# Side-chain preferences at the interface of a minibinder with a DUF3304 protein

The starting design was a helical minibinder of 66 residues, set against a DUF3304 domain-containing protein from Burkholderiaceae. All structures and outcomes described here were computed, and none was tested experimentally.

Target sequence: MKNIKRWGSLLLLAGVTVFAVGRACSQETYGPYHVTGYNYTDRNIAAFDIDDFGAGYSRAHKIGGGGGITCCLDIPKHAKTLHIKVALGLTWEQFDKNLPNETYETDIPVPDLPNKHEGYIEFHFLPGRKIEAKWVDFPTTPHIPSATS

Starting binder sequence: MEEINLDTPEGRLRFYKKILEQLEKGNKSRAESEAAFYDLFDKDMSPEELIESVRRNIEEVLEEIQ

Predicted starting complex, target first:
């Protein structure tokens, strides 16, 4: 009988401008870039950070990354690497036993940035805790295989 | 090792029951952190408001399963 759900309004406030107001002192950075993650592993990514920028989450086995798009990352012009911190999603055992999330960190090269002022940086989380980053002008939404049987 | 899966009503029910159990035991830190992390509840809620919200969500999920 009662099947009316409060469909959460999905407010995409992507129009929030992050132009030079926060960067008025210098043009020492490239960006701002949108960020998204694609998770090709069997573990949820509960959070990932690029340097000190919180990029959100990326669920396993979801087309389009399962976590949406986060704005906005600025990349220092002199940076050669990005430091990535990943917190993996909890298992039931970790939740039941009040254990901390499993985490890992790695440095990856700053990708080629064909546009210095806008675009998306896609982070691909691969098996073996490997991470690849690419700049794109429009999200690619790659095929991500379903969970194995 | 079984991951928490909130894509199914059964997974949501299991998660909400565990959240409620922790909140009622006074183990609020983990329960509030996980609820806020999954963006399932307003993280400005008092603990009492969170408990009531979780109970309502359990009722809704039980209706989905039926």
């Amino acid at each position: 009988m009662k099947n009316i759900k409060r469909w959460g309004s999905l407010l995409l406030l992507a129009g929030v401008t992050v132009f030079a107001v926060g960067r008025a002192c210098s043009q020492e950075t490239y960006g701002p870039y949108h960020v998204t993650g694609y998770n090709y592993t069997d573990r949820n990514i509960a959070a990932f950070d690029i340097d000190d920028f919180g990029a959100g989450y990326s669920r396993a086995h979801k087309i389009g990354g399962g976590g949406g798009i986060t704005c906005c990352l600025d990349i220092p012009k002199h940076a050669k690497t990005l430091h990535i911190k990943v917190a993996l999603g909890l298992t039931w055992e970790q939740f039941d036993k009040n254990l901390p999330n499993e985490t890992y960190e790695t440095d990856i090269p700053v990708p080629d940035l064909p546009n210095k002022h806008e675009g998306y940086i896609e982070f691909h989380f691969l098996p073996g805790r490997k991470i690849e980053a690419k700049w794109v002008d429009f999200p690619t939404t790659p095929h991500i295989p379903s969970a194995t049987s | 090792m079984e991951e928490i899966n909130l894509d199914t009503p059964e997974g949501r029910l299991r998660f909400y029951k565990k959240i409620l159990e922790q909140l009622e035991k006074g183990n609020k830190s983990r329960a509030e952190s996980e609820a806020a992390f999954y963006d399932l509840f307003d993280k400005d809620m008092s603990p009492e408001e969170l408990i009531e919200s979780v109970r309502r969500n359990i009722e809704e999920v039980l209706e989905e399963i039926q």

The binder's N-terminal loop and first two helices gathered around a short target helix bearing W92, F95 and D96, and around the nearby L90. Binder I4 lay among these hydrophobic side chains, while binder K18 and D7 formed salt bridges with target D96 and K62, respectively. The loop after helix 2 reached a separate patch, at target A46 and Y57. Each candidate was made by editing the running best.

## Helix 1 and the loop after helix 2

The first candidate combined K18->Y with E64->W. Binder K18 had rested against target F95 while pairing with D96, whereas E64, in helix 3, had no lasting contact. The predicted outcome for engagement of the target was a loss. No reliable pose emerged. Removal of the salt bridge was a plausible cause, although the two edits were not separated.

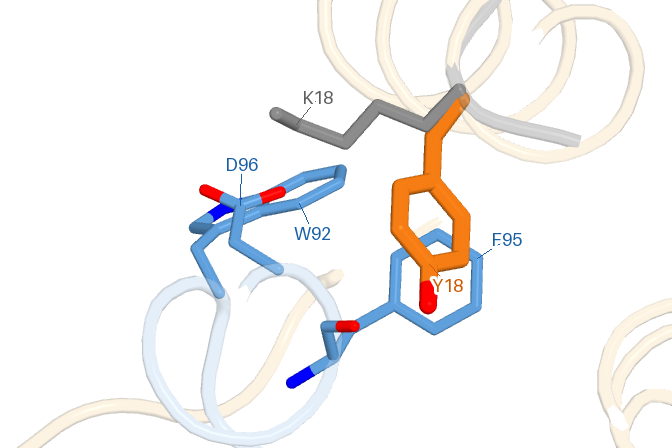
K18->Y is overlaid on the earlier pose, with the old side chain in gray, the new one in orange and target W92, F95 and D96 in blue. Dashes in these pictures mark polar contacts in a single prediction; the text goes by what most predictions agree on, which may be fewer bonds.

R14->N and F37->W changed a helix 1 arginine that lay against target W92 and a loop phenylalanine that met target A46 and Y57. Against the running best, this pair was predicted to be worse, and its placement was uncertain. Asparagine may have been too short to cover W92, or tryptophan too bulky for the other patch.

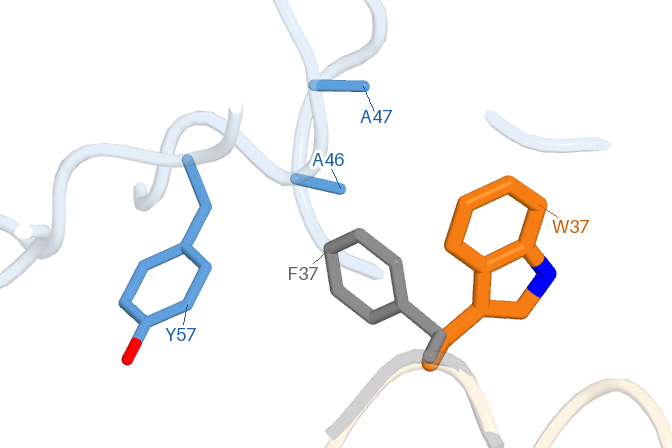
F37->W is superimposed on the earlier pose beside target A46, A47 and Y57.

G11->A and F15->N both fell in helix 1, where G11 had grazed target W92 and F15 had leaned on it. Our calculations indicated that these edits disfavored complex formation, and they gave no dependable arrangement of the chains. A small polar amide was probably a poor replacement for a ring beside tryptophan, though the added methyl group could also have mattered.

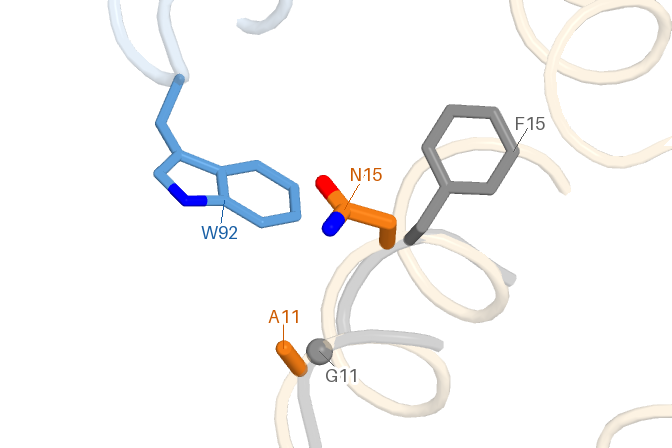
F15->N and G11->A are laid onto the earlier pose near target W92.

## The binder's loops and the surface around target W92

I4->F altered the N-terminal loop residue that had nestled among target L90, T91, W92 and F95. The substitution was predicted to reduce affinity for the target. The binder could no longer be placed with confidence, suggesting that this hydrophobic site had little room for a rigid ring.

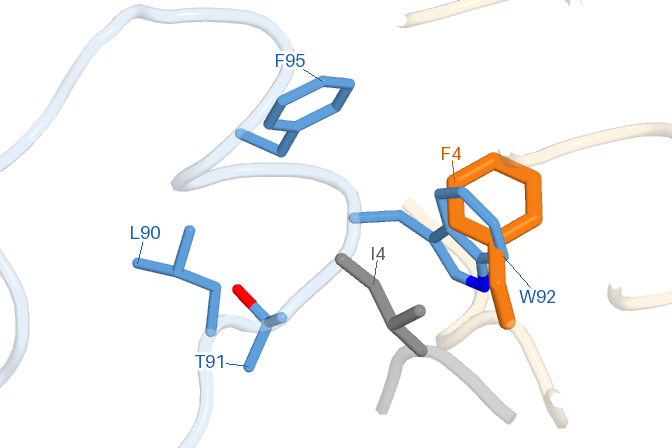
I4->F is overlaid on the earlier pose among target L90, T91, W92 and F95.

Y38->S shortened a residue after helix 2 that had only brushed target R59. The computed outcome for target engagement was a loss, with no well-defined pose. So faint a contact did not explain the result, although the tyrosine may have supported the shape of its own loop.

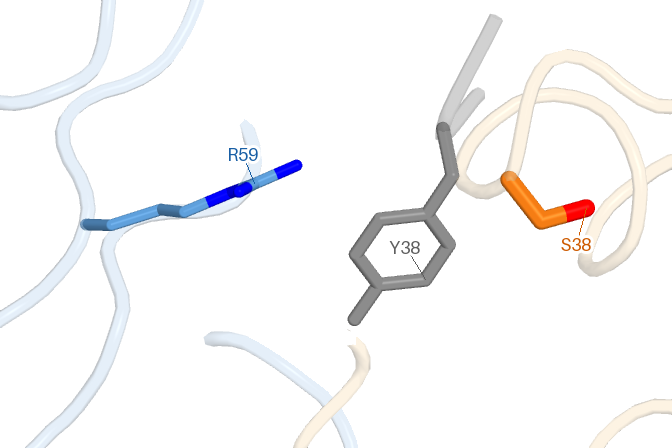
Y38->S is shown on the earlier pose next to target R59.

I4->V and R30->F came together. Binder I4 had occupied the site between target L90 and F95, while R30, in helix 2, had touched target L90 and N98 and hydrogen-bonded to the backbone of Q94 and L99. Relative to the running best, the pair was predicted to be better, and both edits were carried forward.

V4 kept its contacts with L90, W92 and F95 and added a main-chain hydrogen bond with L90, while F30 settled against F95. Binder K18 gained a hydrogen bond to target N98, and binder D7 lost its salt bridge. Valine may have let the backbones approach, and phenylalanine may have extended the hydrophobic cluster, but neither could be credited alone.

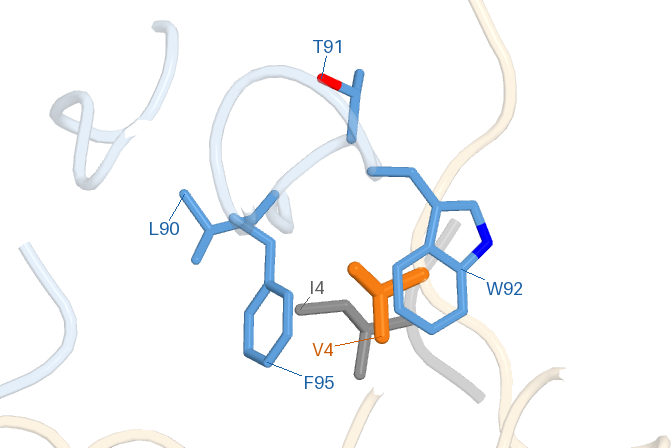
I4->V is shown with target L90, T91, W92 and F95.

V4->D and R14->V replaced the new valine and the arginine, which now both covered target W92 and paired with D96. Our calculations indicated that the combination strongly disfavored complex formation. No credible pose remained. Burying a carboxylate among hydrophobic residues and removing a salt bridge were both likely to be costly.

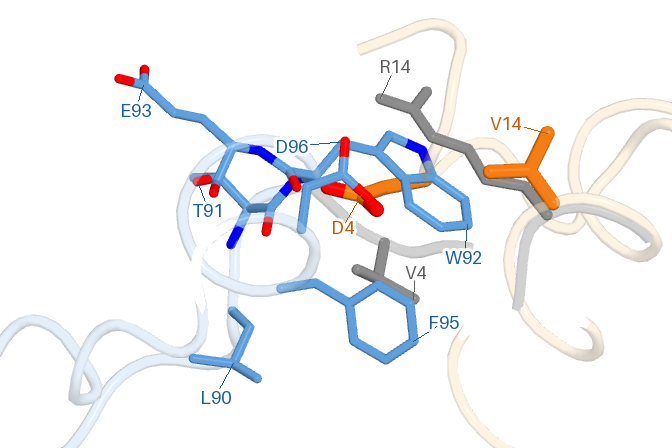
V4->D and R14->V are overlaid on the earlier pose near target L90, W92, F95 and D96.

N5->G removed a loop side chain that had scarcely reached target W92. The substitution was predicted to be about neutral with respect to affinity and was not retained. Glycine made the same marginal contact, so the amide seemed to contribute little.

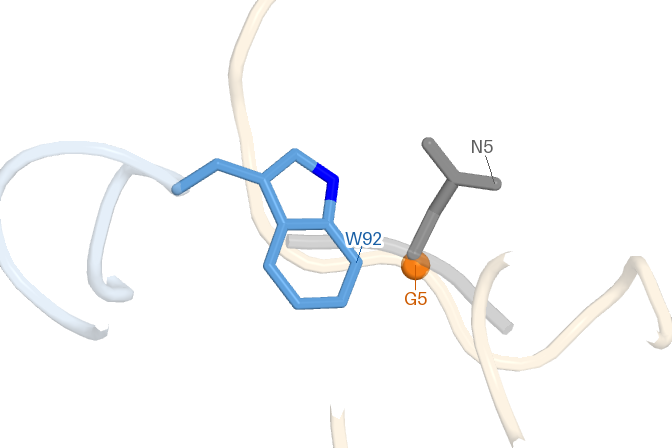
N5->G is shown beside target W92.

R14->L and F15->R changed neighbors in helix 1. Both had lain against target W92, with R14 also bridging to D96 and F15 also meeting F95. The predicted outcome for engagement was a large loss, and the complex had no reliable geometry. Leucine could not preserve the salt bridge, and arginine at position 15 brought charge into an aromatic cluster; either could have been responsible.

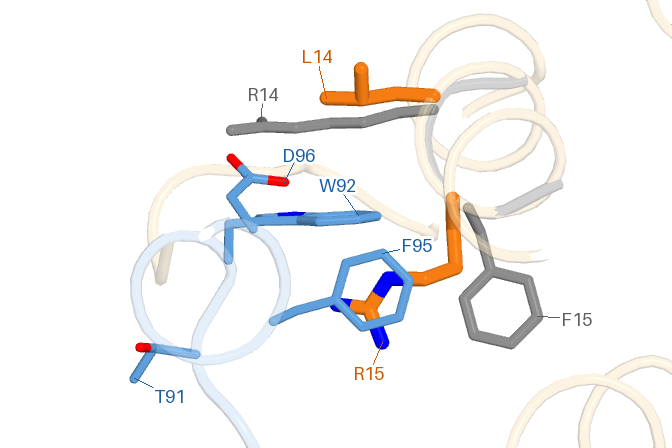
F15->R and R14->L are laid onto the earlier pose with target T91, W92, F95 and D96.

N5->D exchanged the amide at the edge of target W92 for an acid of similar size. Compared with the running best, it was computed to be worse. The glancing contact persisted, so the contacts offered no explanation, and the added negative charge was the likeliest cause.

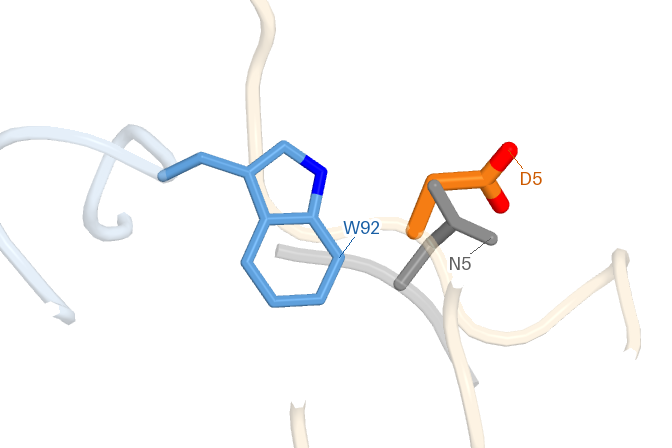
N5->D is shown next to target W92.

N5->E put a longer acid at the same lightly engaged position. Our calculations indicated that it disfavored complex formation, although the glutamate reached target I63. Taken with the glycine and aspartate results, this suggested that position 5 could do without a side chain more easily than it could carry a negative charge.

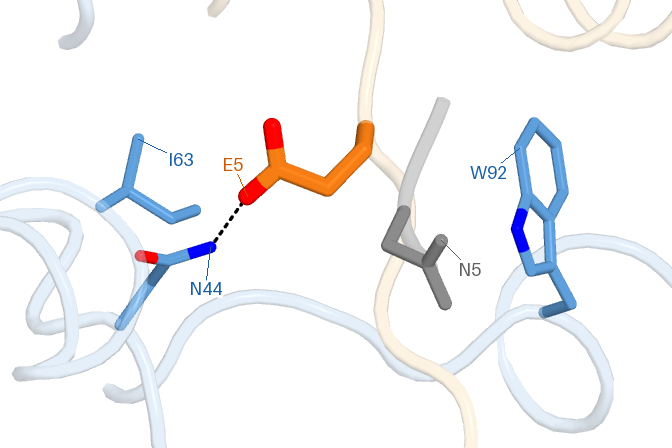
N5->E is shown with target N44, I63 and W92.

## Helix 2 and the loop contacts

F30->Y added a hydroxyl to the binder ring that rested on target F95. The substitution was predicted to leave affinity about the same, and phenylalanine was kept. Y30 only skimmed F95 and N98, while binder K18 traded its packing against target D96 for a hydrogen bond to the F95 backbone. These small shifts may have offset one another.

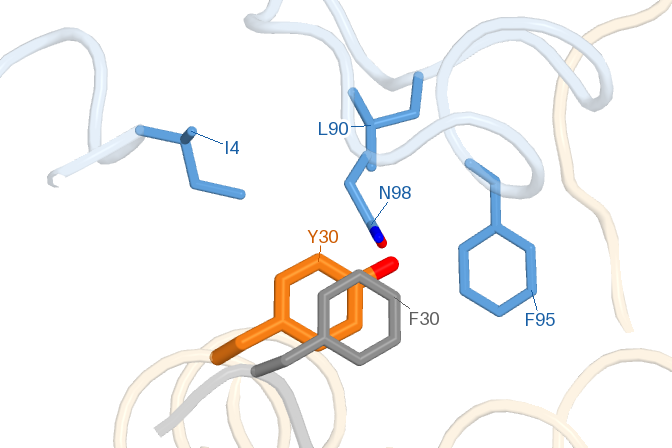
F30->Y is shown near target L90, F95 and N98.

V4->A was paired with F37->Y. Binder V4 had fitted against target L90, W92 and F95, and F37 had met target N44 and Y57 while its backbone hydrogen-bonded to R59. The modelled outcome for engagement was a large loss, without a trustworthy pose. Alanine may have underfilled the hydrophobic site, though a penalty from the new hydroxyl could not be excluded.

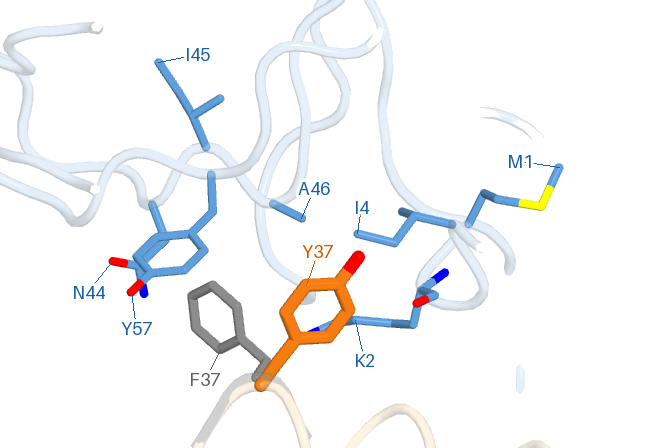
F37->Y is superimposed on the earlier pose near target N44, I45, A46 and Y57.

S29->L and E34->L made helix 2 more hydrophobic. S29 had made no persistent contact, and E34 had lain against target F95. Against the running best, the candidate was predicted to be worse. L29 remained out of contact, L34 still met F95, and binder K18 shifted as it had with F30->Y. The contacts gave no clear cause, but leucine may have been ill suited to partly exposed positions.

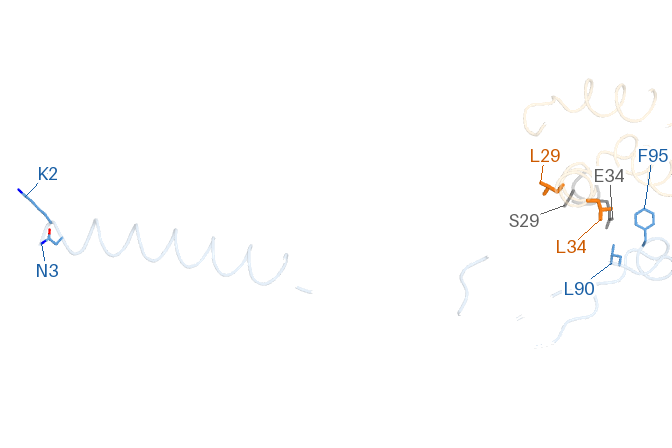
E34->L and S29->L are shown with target residues including L90 and F95.

E3->N and F37->N introduced an amide into each contacting loop. Binder E3 had formed a salt bridge with target R43, hydrogen-bonded to N44 and touched G89, while F37 had rested on target N44 and Y57. Our calculations indicated that the pair favored complex formation, and this candidate became the running best.

N3 hydrogen-bonded to the backbone of target D42 and, through its own backbone, to W92. N37 touched target A46 and hydrogen-bonded to N101. Elsewhere, the binder's V4 backbone bonded to target N44, its D7 paired with R59, and its K18 exchanged packing on D96 for a bond to the F95 backbone. The smaller polar residues may have allowed both loops to settle better, although their contributions were not separated.

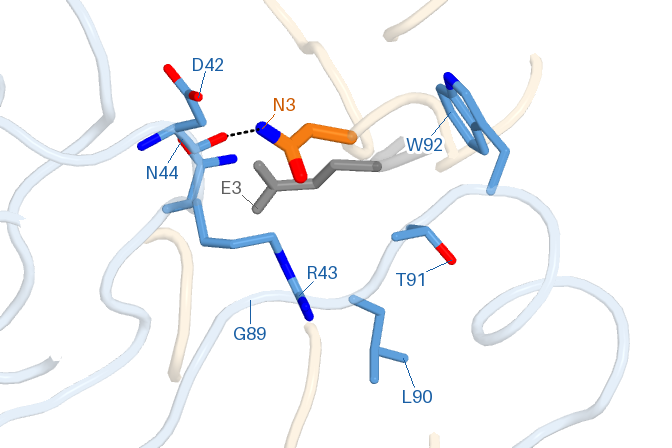
E3->N is shown among target D42, R43, N44, G89 and W92.

## The rim around target W92 and F95

I19->F enlarged a helix 1 residue that by then made only fleeting contact with target F95. The substitution was predicted to be roughly neutral for affinity and was not adopted. F19 found no stable partner on the target, and other contacts were both gained and lost, consistent with a peripheral position.

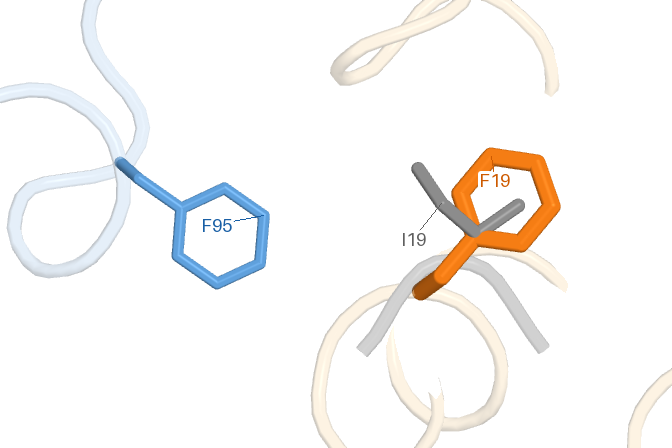
I19->F is shown near target F95.

E2->V accompanied R14->F. Binder E2 had shared a main-chain hydrogen bond with target W92, and R14 had continued to cover that ring and pair with D96. The predicted outcome for engagement was a large loss, leaving the pose unresolved. Phenylalanine could offer packing but no charge, which pointed again to the salt bridge, though valine might also have disturbed the N-terminal loop.

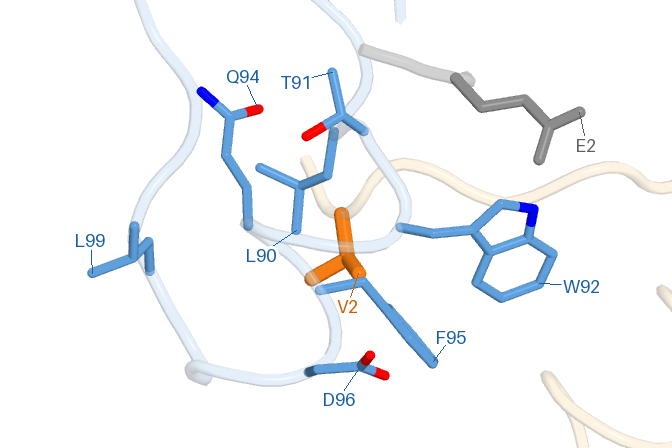
E2->V is overlaid on the earlier pose near target T91, W92, F95 and D96.

E34->Q neutralized a helix 2 side chain that had lain against target L90 and F95. Relative to the running best, it was predicted to be better, and the edit was kept. Q34 stayed on F95 and hydrogen-bonded to target N101. Binder Y38 also came to rest against target N44 and A46, forming a main-chain hydrogen bond with the latter. An amide probably suited this border because it could donate a hydrogen bond without holding a charge beside hydrophobic residues.

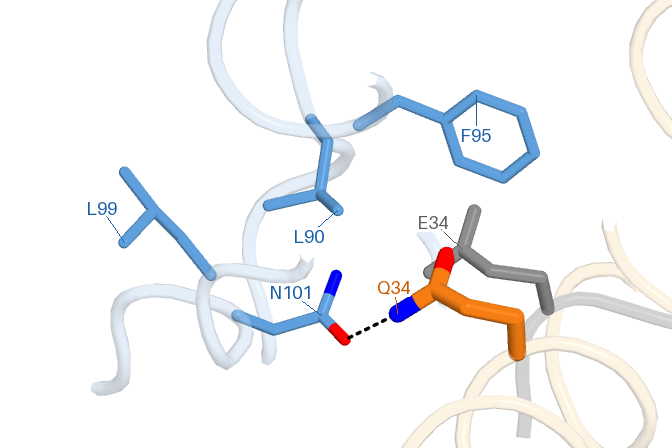
E34->Q is shown with target L90, F95, L99 and N101.

## The interface as a whole

The best design overall carried E3->N, I4->V, R30->F, E34->Q and F37->N. It was predicted to engage the target far better than the starting design, and its interface was modelled with confidence.

Final binder sequence: MENVNLDTPEGRLRFYKKILEQLEKGNKSFAESQAANYDLFDKDMSPEELIESVRRNIEEVLEEIQ

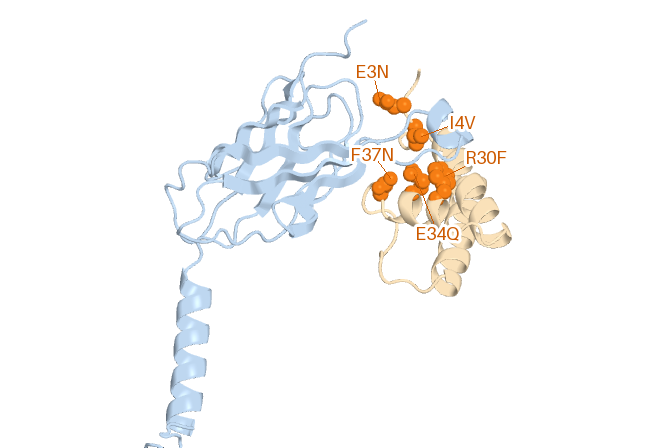
The whole final complex is shown with the target in pale blue, the binder in pale orange and the side chains that differ from the start as orange spheres.

The predictions favored a binder that enclosed target L90, W92 and F95 with a compact branched residue at position 4 and aromatic rings at 15 and 30. Beside this cluster they favored long basic side chains, with R14 covering target W92 and pairing with D96, and K18 hydrogen-bonding to the end of the target helix. Neutral amides suited binder positions 3, 34 and 37, where they reached the backbone of target D42 or bonded to N101, and tyrosine suited position 38, against target N44, A46 and Y57.

Single edits supported glutamine over glutamate at 34 and argued against phenylalanine at 4, acids at 5 and serine at 38. The remaining cautions rested on paired edits and were less certain: the predictions disfavored replacing R14 or K18, placing a polar residue at 15, using alanine or aspartate at 4, enlarging the ring at 37, and introducing leucines at 29 and 34.